# Editing a nanobody against a HicB-like antitoxin

The surface this nanobody covers combines strands, which offer backbone groups for hydrogen bonding, with helices bearing hydrophobic and acidic side chains. It belongs to a HicB-like antitoxin domain-containing protein from the Parcubacteria group.

Target sequence: MNTLAFQLSVSFIKENDQFVAFSPALDLSTAGKTLEEAKKHFTEAAQLFFEELKESGNTEEVLSGLGWAKKNDSFIPPMIVSQQIESIRIPAF

Starting nanobody: EVQLVESGGGLVQTGDSLRLSCAASGSILSNNDVAWFRQAPGKQRELVARVGSRGITFYADFAKVRFTISRDTAKQTVYLQMSSLRPEDTAVYYCAVIWGGSYYWGQGTQVTVSS

Co-folded model of the target and the binder:
């Protein structure tokens, strides 16, 4: 059985009583009650995402729309070049 | 629990428009990847359109000009606006979402386009 591996940047955000995992490269998110569960759910969700694309024959088309590049029969995810904390002033209520 | 209910299908003529709706339970559609798929008799299921968790849209080539996916998070509903329908668009249309570690599908709504 052939499998492919690639690395994705994933952000984890605490929301109320759950953790949300988000991948900009896939524009995909999922959740779990703990950080560890959110990590597990994200891996499963990403695998399901690619499995459906393969089954429906849409892998190249969808990934290209998400900004992935094709190189030598491989797909290269978009590169994250920076992550920063910014101070933003907003109107007070 | 996740529930998705499609509606808006029907019998129409070539050139007509239809708007499909997919109602979701709870707040499932606020941040999740949502897609429309279709399956015609004797064919494999194919992706029609997708809106990702932060709003990036994708359309299959056959849908790019004629179909529009949109989301109304206040109503927890996703739409597929279809115009210039053709007989080859005849299929059962499904909405789908990945929630937690699972794929969830609606029951599907039939769209039939006559000559």
């Amino acid at each position: 059985m052939n499998t492919l591996a690639f690395q994705l940047s994933v952000s984890f955000i605490k929301e109320n009583d759950q953790f949300v995992a988000f991948s900009p490269a896939l524009d995909l998110s999922t959740a779990g009650k703990t950080l560890e569960e959110a990590k597990k759910h994200f891996t499963e969700a990403a695998q399901l995402f690619f499995e459906e694309l393969k089954e429906s024959g849409n892998t190249e088309e969808v990934l290209s729309g998400l900004g992935w590049a094709k190189k030598n029969d491989s797909f290269i995810p978009p590169m994250i070049v920076s992550q920063q904390i910014e101070s933003i002033r907003i109107p007070a209520f | 629990e996740v529930q998705l209910v499609e509606s808006g299908g029907g019998l129409v003529q070539t050139g007509d428009s239809l708007r499909l709706s997919c109602a979701a339970s709870g707040s499932i559609l606020s941040n999740n990847d949502v897609a429309w798929f279709r399956q015609a008799p004797g064919k494999q299921r194919e992706l029609v359109a997708r809106v990702g968790s932060r709003g990036i849209t994708f359309y299959a080539d056959f849908a790019k000009v004629r179909f529009t996916i949109s989301r109304d998070t206040a109503k927890q509903t996703v739409y597929l606006q279809m115009s210039s329908l053709r007989p080859e668009d005849t299929a059962v249309y499904y909405c789908a979402v990945i929630w937690g570690g699972s794929y969830y599908w609606g029951q599907g709504t039939q769209v039939t386009v006559s000559s």

Numbering is sequential along each chain, not by an antibody scheme. Every structure and outcome here is computed, not measured. Each variant is built on and compared with the working design, the best so far, and all edits are to the binder.

## F58N

Does the F58N variant retain less affinity than the starting design?

Prediction: No, it retains about the same.

In CDR2, F58 rests against target E61 and V62. Asparagine gives up E61 but keeps V62 and hydrogen-bonds to its backbone, apparently an even trade. F58 stays.

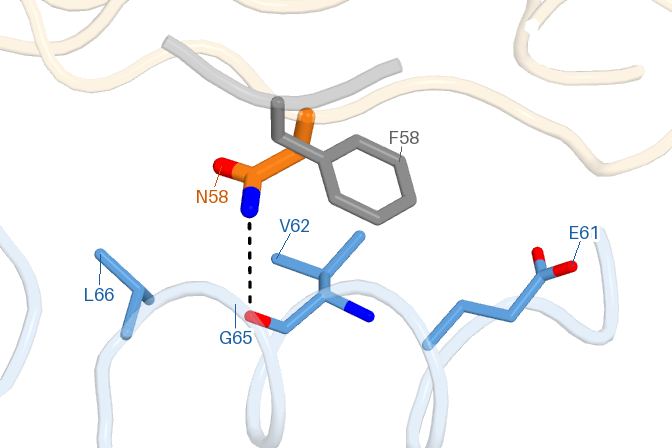
F58N beside target E61, V62, G65 and L66, with the old side chain gray, the new one orange and the target's residues blue. Dashes in these pictures mark polar contacts in a single prediction; the text goes by what most predictions agree on, which may be fewer bonds.

## Y103R

With Y103R, is binding tightened or loosened?

Prediction: Tightened, by the look of it.

Y103 in CDR3 lies against target L48 and E52. Arginine instead forms a salt bridge with E52, while binder R45 loses its own bridge to that glutamate. Binder G55 also gains a backbone hydrogen bond to target D27. A positive charge plausibly suits this acidic spot, and R103 joins the working design.

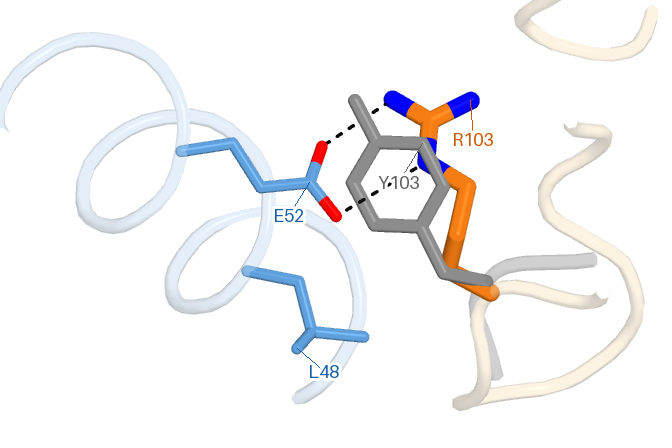
Y103R with target L48 and E52.

## G100H

Would G100H be a step backward?

Prediction: Yes, binding worsens.

The backbone of G100 in CDR3 hydrogen-bonds to target T30. Histidine keeps that bond and adds contact with target A31 and H41, so the contacts do not explain the loss. Perhaps the loop needs glycine's flexibility. G100 stays.

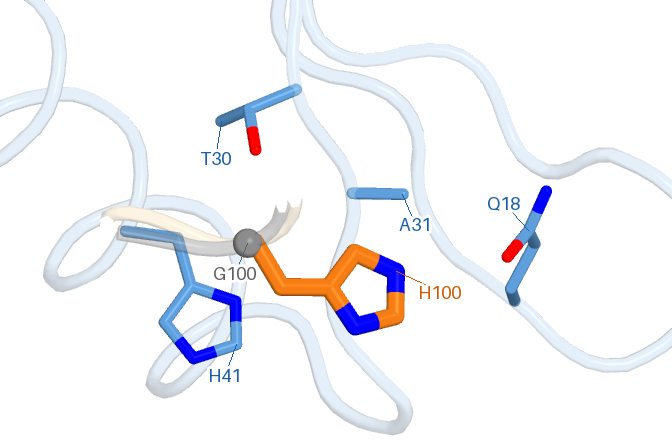
G100H with target Q18, T30, A31 and H41.

## G52A, S53G, I56F and R103Y

What do G52A, S53G, I56F and R103Y together mean for target engagement?

Prediction: Probably far weaker engagement.

No reliable bound arrangement emerges. Before editing, CDR2 residues 52, 53 and 56 all lie by target D27, with S53 also hydrogen-bonding to target S29, and R103 pairs with target E52. Any of the four edits could be responsible; none is kept.

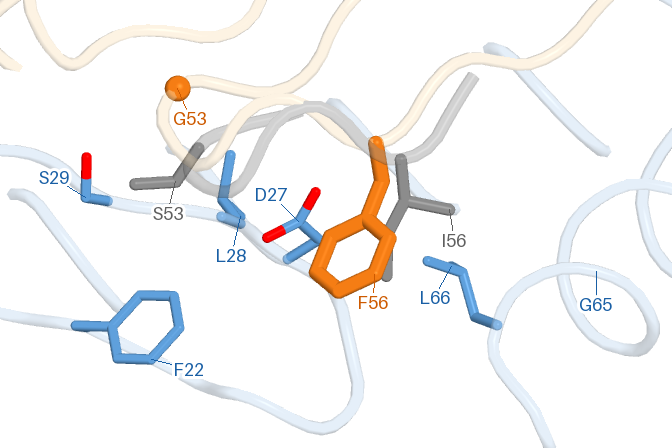
I56F and S53G, overlaid on the earlier pose, with target F22, D27, L28, S29, G65 and L66.

## R54H

Does R54H weaken or strengthen the association?

Prediction: It strengthens it.

R54 in CDR2 touches target F22, hydrogen-bonds to the backbone of target P24 and forms a salt bridge with target D27. Histidine keeps only the F22 contact and a backbone hydrogen bond to D27. Fewer contacts hardly explain a gain, though a compact ring may sit better against phenylalanine. H54 is carried forward.

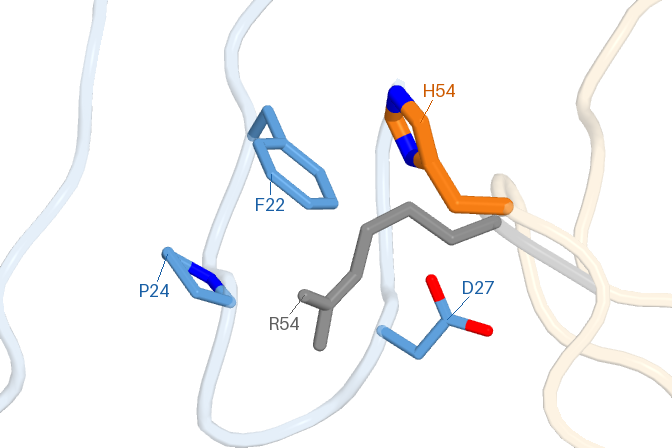
R54H with target F22, P24 and D27.

## G52V, S53T, G55F and G100L

Do G52V, S53T, G55F and G100L improve binding, or are they a liability?

Prediction: They are a serious liability.

The modelling finds no convincing complex. Three glycines lying by target D27 or T30 acquire bulky side chains, and S53, also by D27, gains a methyl group. Crowding against the strand is plausible, but no single edit can be blamed. All are dropped.

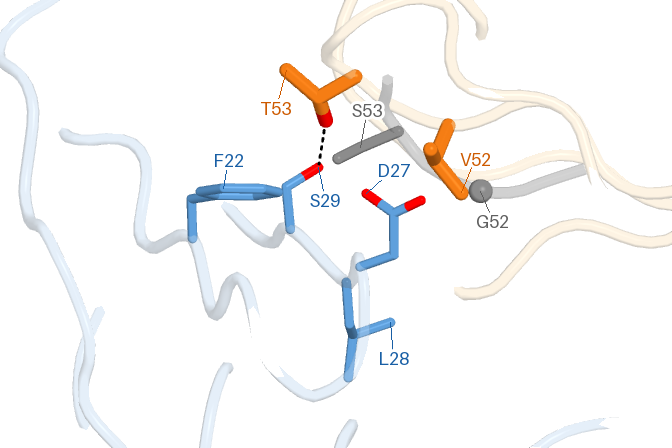
S53T and G52V with target F22, D27, L28 and S29.

## G55M

Does the G55M variant retain less affinity than the working design?

Prediction: Yes, much less.

The backbone of G55 hydrogen-bonds to target D27, whereas methionine merely grazes that residue. Glycine can adopt backbone angles that other residues find costly, and this CDR2 turn may depend on them. G55 stays.

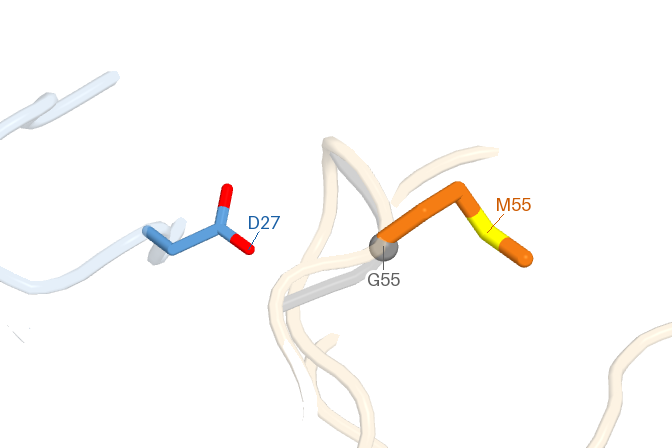
G55M with target D27.

## D33T, G52E, G100L and G101K

With D33T, G52E, G100L and G101K, is binding tightened or loosened?

Prediction: Greatly loosened, by the look of it.

The variant has no dependable placement on the target. D33 in CDR1 normally touches target L28, and G101 skims the target helix from H41 to L48. G52E puts an acid near target D27, and CDR3 loses two glycines. Either could hurt, and the set is discarded.

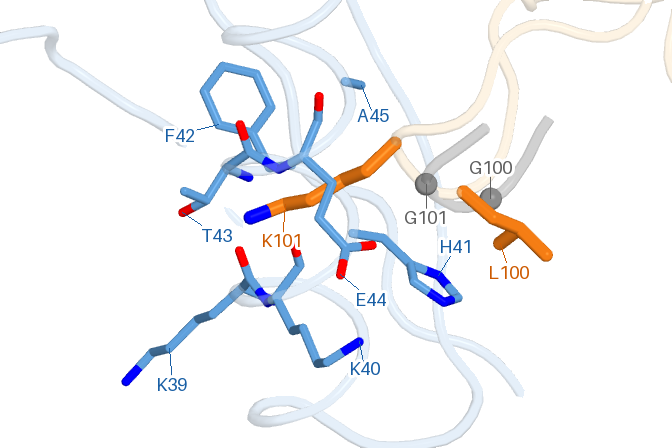
G100L and G101K, overlaid on the earlier pose, with target K39 through A45.

## I56F

Would I56F be a step backward?

Prediction: Yes, binding worsens.

I56 sits against target D27 and L66, and phenylalanine extends that contact to target V62 and G65. Binder R50 gains a salt bridge with target E52, but binder N31 and R50 lose hydrogen bonds to target S29 and L26, respectively. Those losses may outweigh the added packing in this setting. I56 stays.

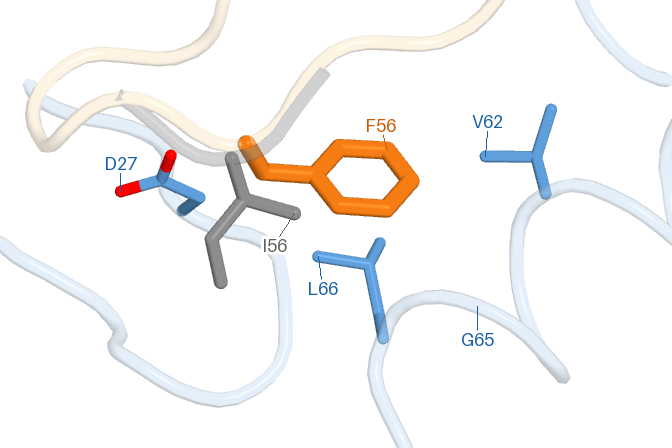
I56F with target D27, V62, G65 and L66.

## G52N, S53R, W99T and R103Y

How do G52N, S53R, W99T and R103Y affect target engagement?

Prediction: Engagement is probably far weaker.

No credible complex results. Two larger side chains arrive beside target D27, the charge facing target E52 disappears, and CDR3 loses a tryptophan that only brushes target T30. Their effects cannot be separated, and none is retained.

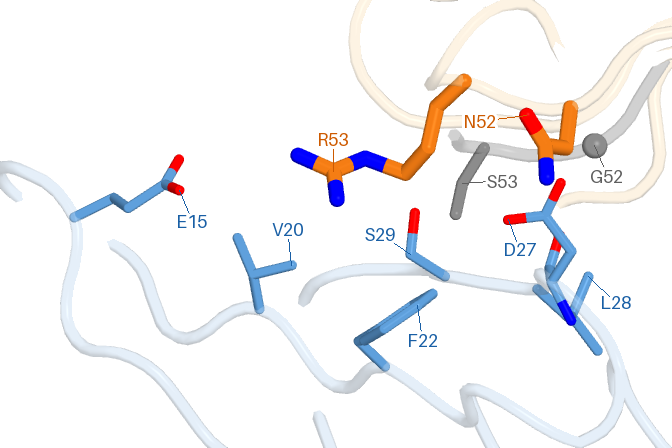
S53R and G52N, overlaid on the earlier pose, with target E15, V20, F22, D27, L28 and S29.

## I56G

Does I56G weaken or strengthen the association?

Prediction: It weakens it greatly.

Glycine preserves the backbone hydrogen bond to target D27 but loses isoleucine's packing against D27 and L66. Binder G55 loses its bond to D27 too, and new contacts between binder S53 and target S29 apparently cannot compensate. Position 56 seems to need hydrophobic bulk, so I56 remains.

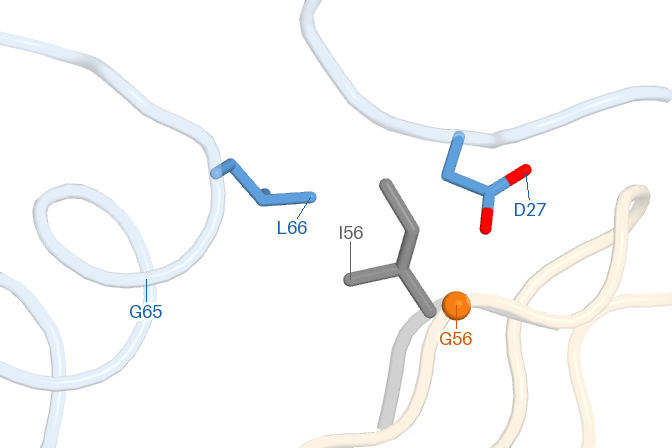
I56G with target D27, G65 and L66.

## R103Y

Does R103Y alone improve binding, or is it a liability?

Prediction: It's a liability.

Tyrosine again lies against target L48 and E52, and binder R45 recovers its salt bridge with E52. That apparently does not replace the bridge from position 103. Arginine, now favored over tyrosine in two settings, stays.

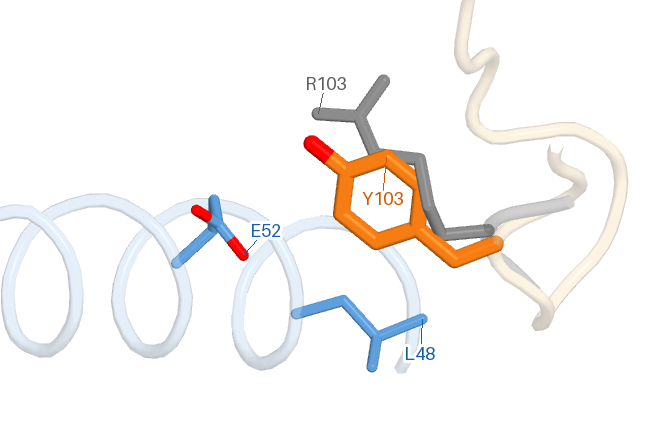
R103Y with target L48 and E52.

## S53R, H54Y, G100S and R103T

Does the variant with S53R, H54Y, G100S and R103T retain less affinity?

Prediction: Yes, far less.

Its position on the target cannot be settled. The edits disturb three anchors at once: CDR2 at target F22 and D27, G100 at target T30, and R103 at target E52. The culprit is unknown, and the working design stands.

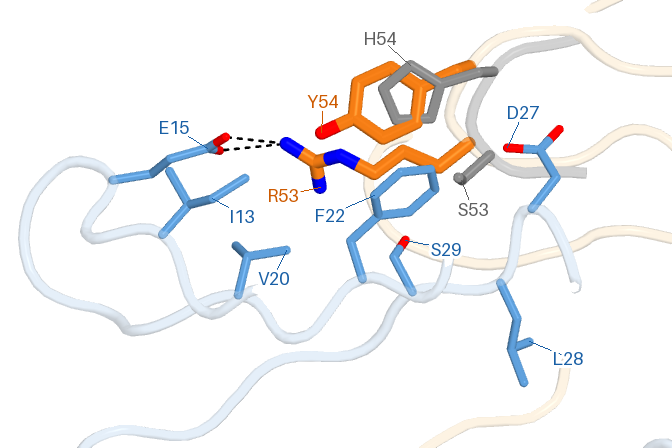
S53R and H54Y with target I13, E15, V20, F22, D27, L28 and S29.

## D33K, G55Q, I56F and R103W

With D33K, G55Q, I56F and R103W, is binding tightened or loosened?

Prediction: Much loosened, it seems.

K33 reaches target F49 and the backbone of target L26 and D27, hydrogen bonds that binder R50 now loses. F56 adds contact with target G65. Q55 loses the bond to D27, echoing G55M, and W103 cannot form a salt bridge with target E52. Both are plausible causes, though neither is isolated. Nothing is kept.

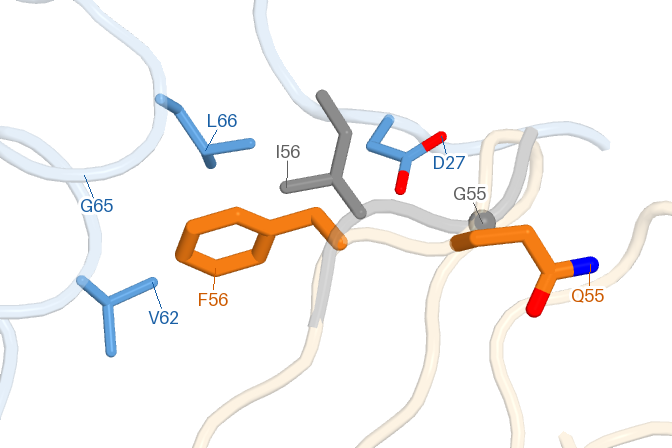
I56F and G55Q with target D27, V62, G65 and L66.

## G52S

Would G52S be a step backward?

Prediction: Yes, binding worsens sharply.

G52 only grazes target D27, yet serine here leaves no trustworthy bound model. Every variant replacing this glycine has fared likewise, suggesting that CDR2 needs its flexibility or lacks room for a side chain. G52 stays.

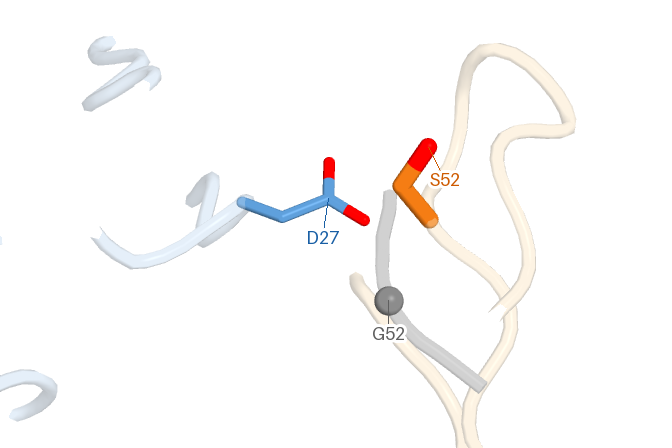
G52S with target D27.

## D33F, S53A, I56F and W99Y

What do D33F, S53A, I56F and W99Y mean for target engagement?

Prediction: Probably stronger engagement.

F33 adds target F49 to the existing L28 contact, putting a ring where an acid faced hydrophobic residues. A53 loses serine's hydroxyl but keeps backbone bonding to target D27 and nestles against target F22, L28 and S29. F56 again reaches target V62 and G65, while Y99, like tryptophan, only brushes target T30.

Since I56F alone was unfavorable, its companions either offset it or change how it fits. No single edit earns the credit, and all four are carried forward.

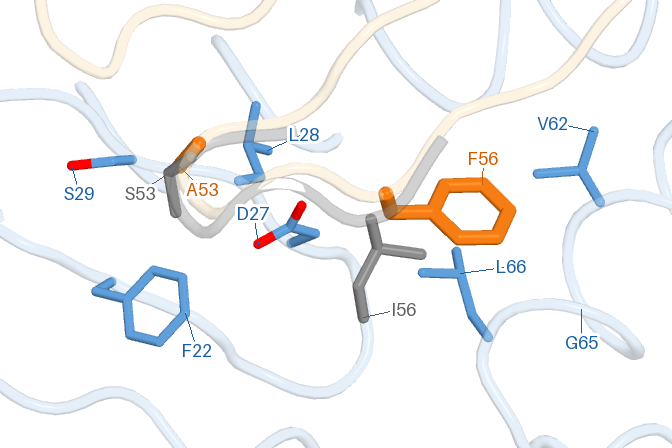
S53A and I56F with target F22, D27, L28, S29, V62, G65 and L66.

## A53T, F56S, F58N and I98L

Do A53T, F56S, F58N and I98L weaken or strengthen the association?

Prediction: They weaken it severely.

No believable complex forms. Two rings covering target V62 become small polar groups, position 53 grows beside the strand, and the residue touching target A45 changes shape. F56S recalls the loss of bulk in I56G, but the cause remains uncertain. None is adopted.

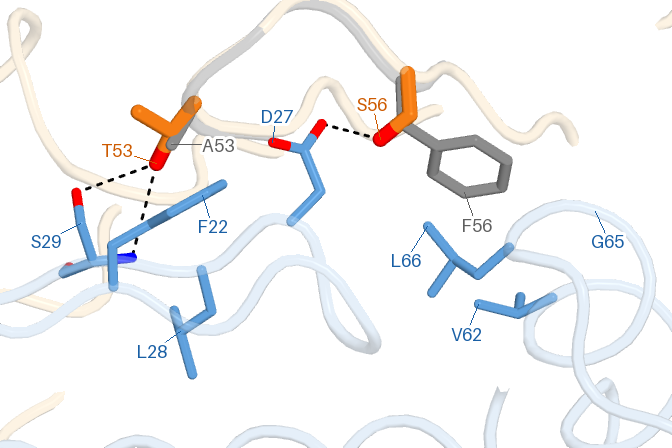
A53T and F56S with target F22, D27, L28, S29, V62, G65 and L66.

## S102G

Does S102G improve binding, or is it a liability?

Prediction: Neither; it's about neutral.

Serine and glycine at this CDR3 position both make only glancing contact with target L48, so little seems to be at stake. S102 stays.

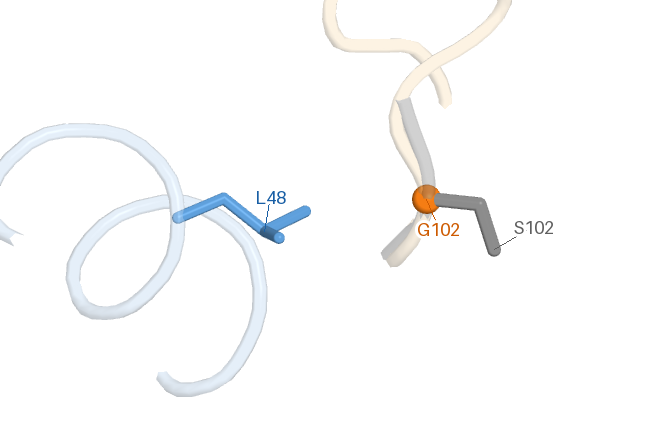
S102G with target L48.

## What this target wants

The best design carries D33F, S53A, R54H, I56F, W99Y and Y103R. Its interface is modelled with confidence, and it is predicted to bind far better than the starting nanobody.

Final nanobody: EVQLVESGGGLVQTGDSLRLSCAASGSILSNNFVAWFRQAPGKQRELVARVGAHGFTFYADFAKVRFTISRDTAKQTVYLQMSSLRPEDTAVYYCAVIYGGSRYWGQGTQVTVSS

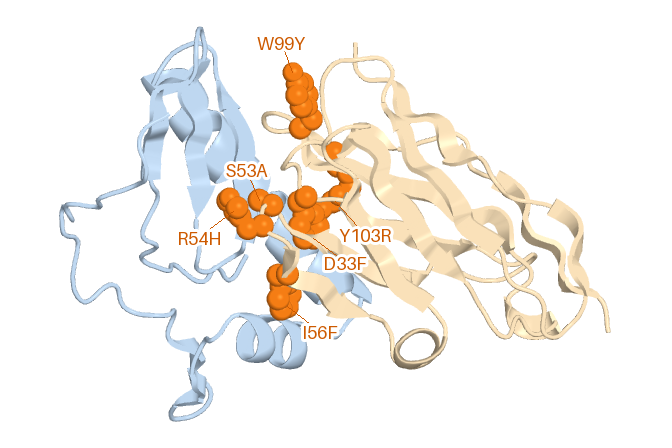
The whole final complex, target pale blue and binder pale orange, with side chains that differ from the start as orange spheres.

The predictions favor a CDR2 whose backbone, from 53 to 56, hydrogen-bonds to target D27. That means glycine at 52 and 55, a small residue at 53, and histidine over arginine at 54, against target F22. Position 56 needs hydrophobic bulk toward target L66, though phenylalanine succeeds only alongside other edits, including F33 against target L28 and F49.

In CDR3, the predictions favor glycine at 100, bonded to target T30, and arginine at 103. In the final model R103 lies against target L48 and E52 and hydrogen-bonds to the L48 backbone, while binder R50 supplies the salt bridge to E52. Binder positions 58 and 102 each tolerate the one substitution tested alone.

The predictions argue against adding side chains at 52, 55 or 100, stripping bulk from 56, and assuming that more contacts mean tighter binding.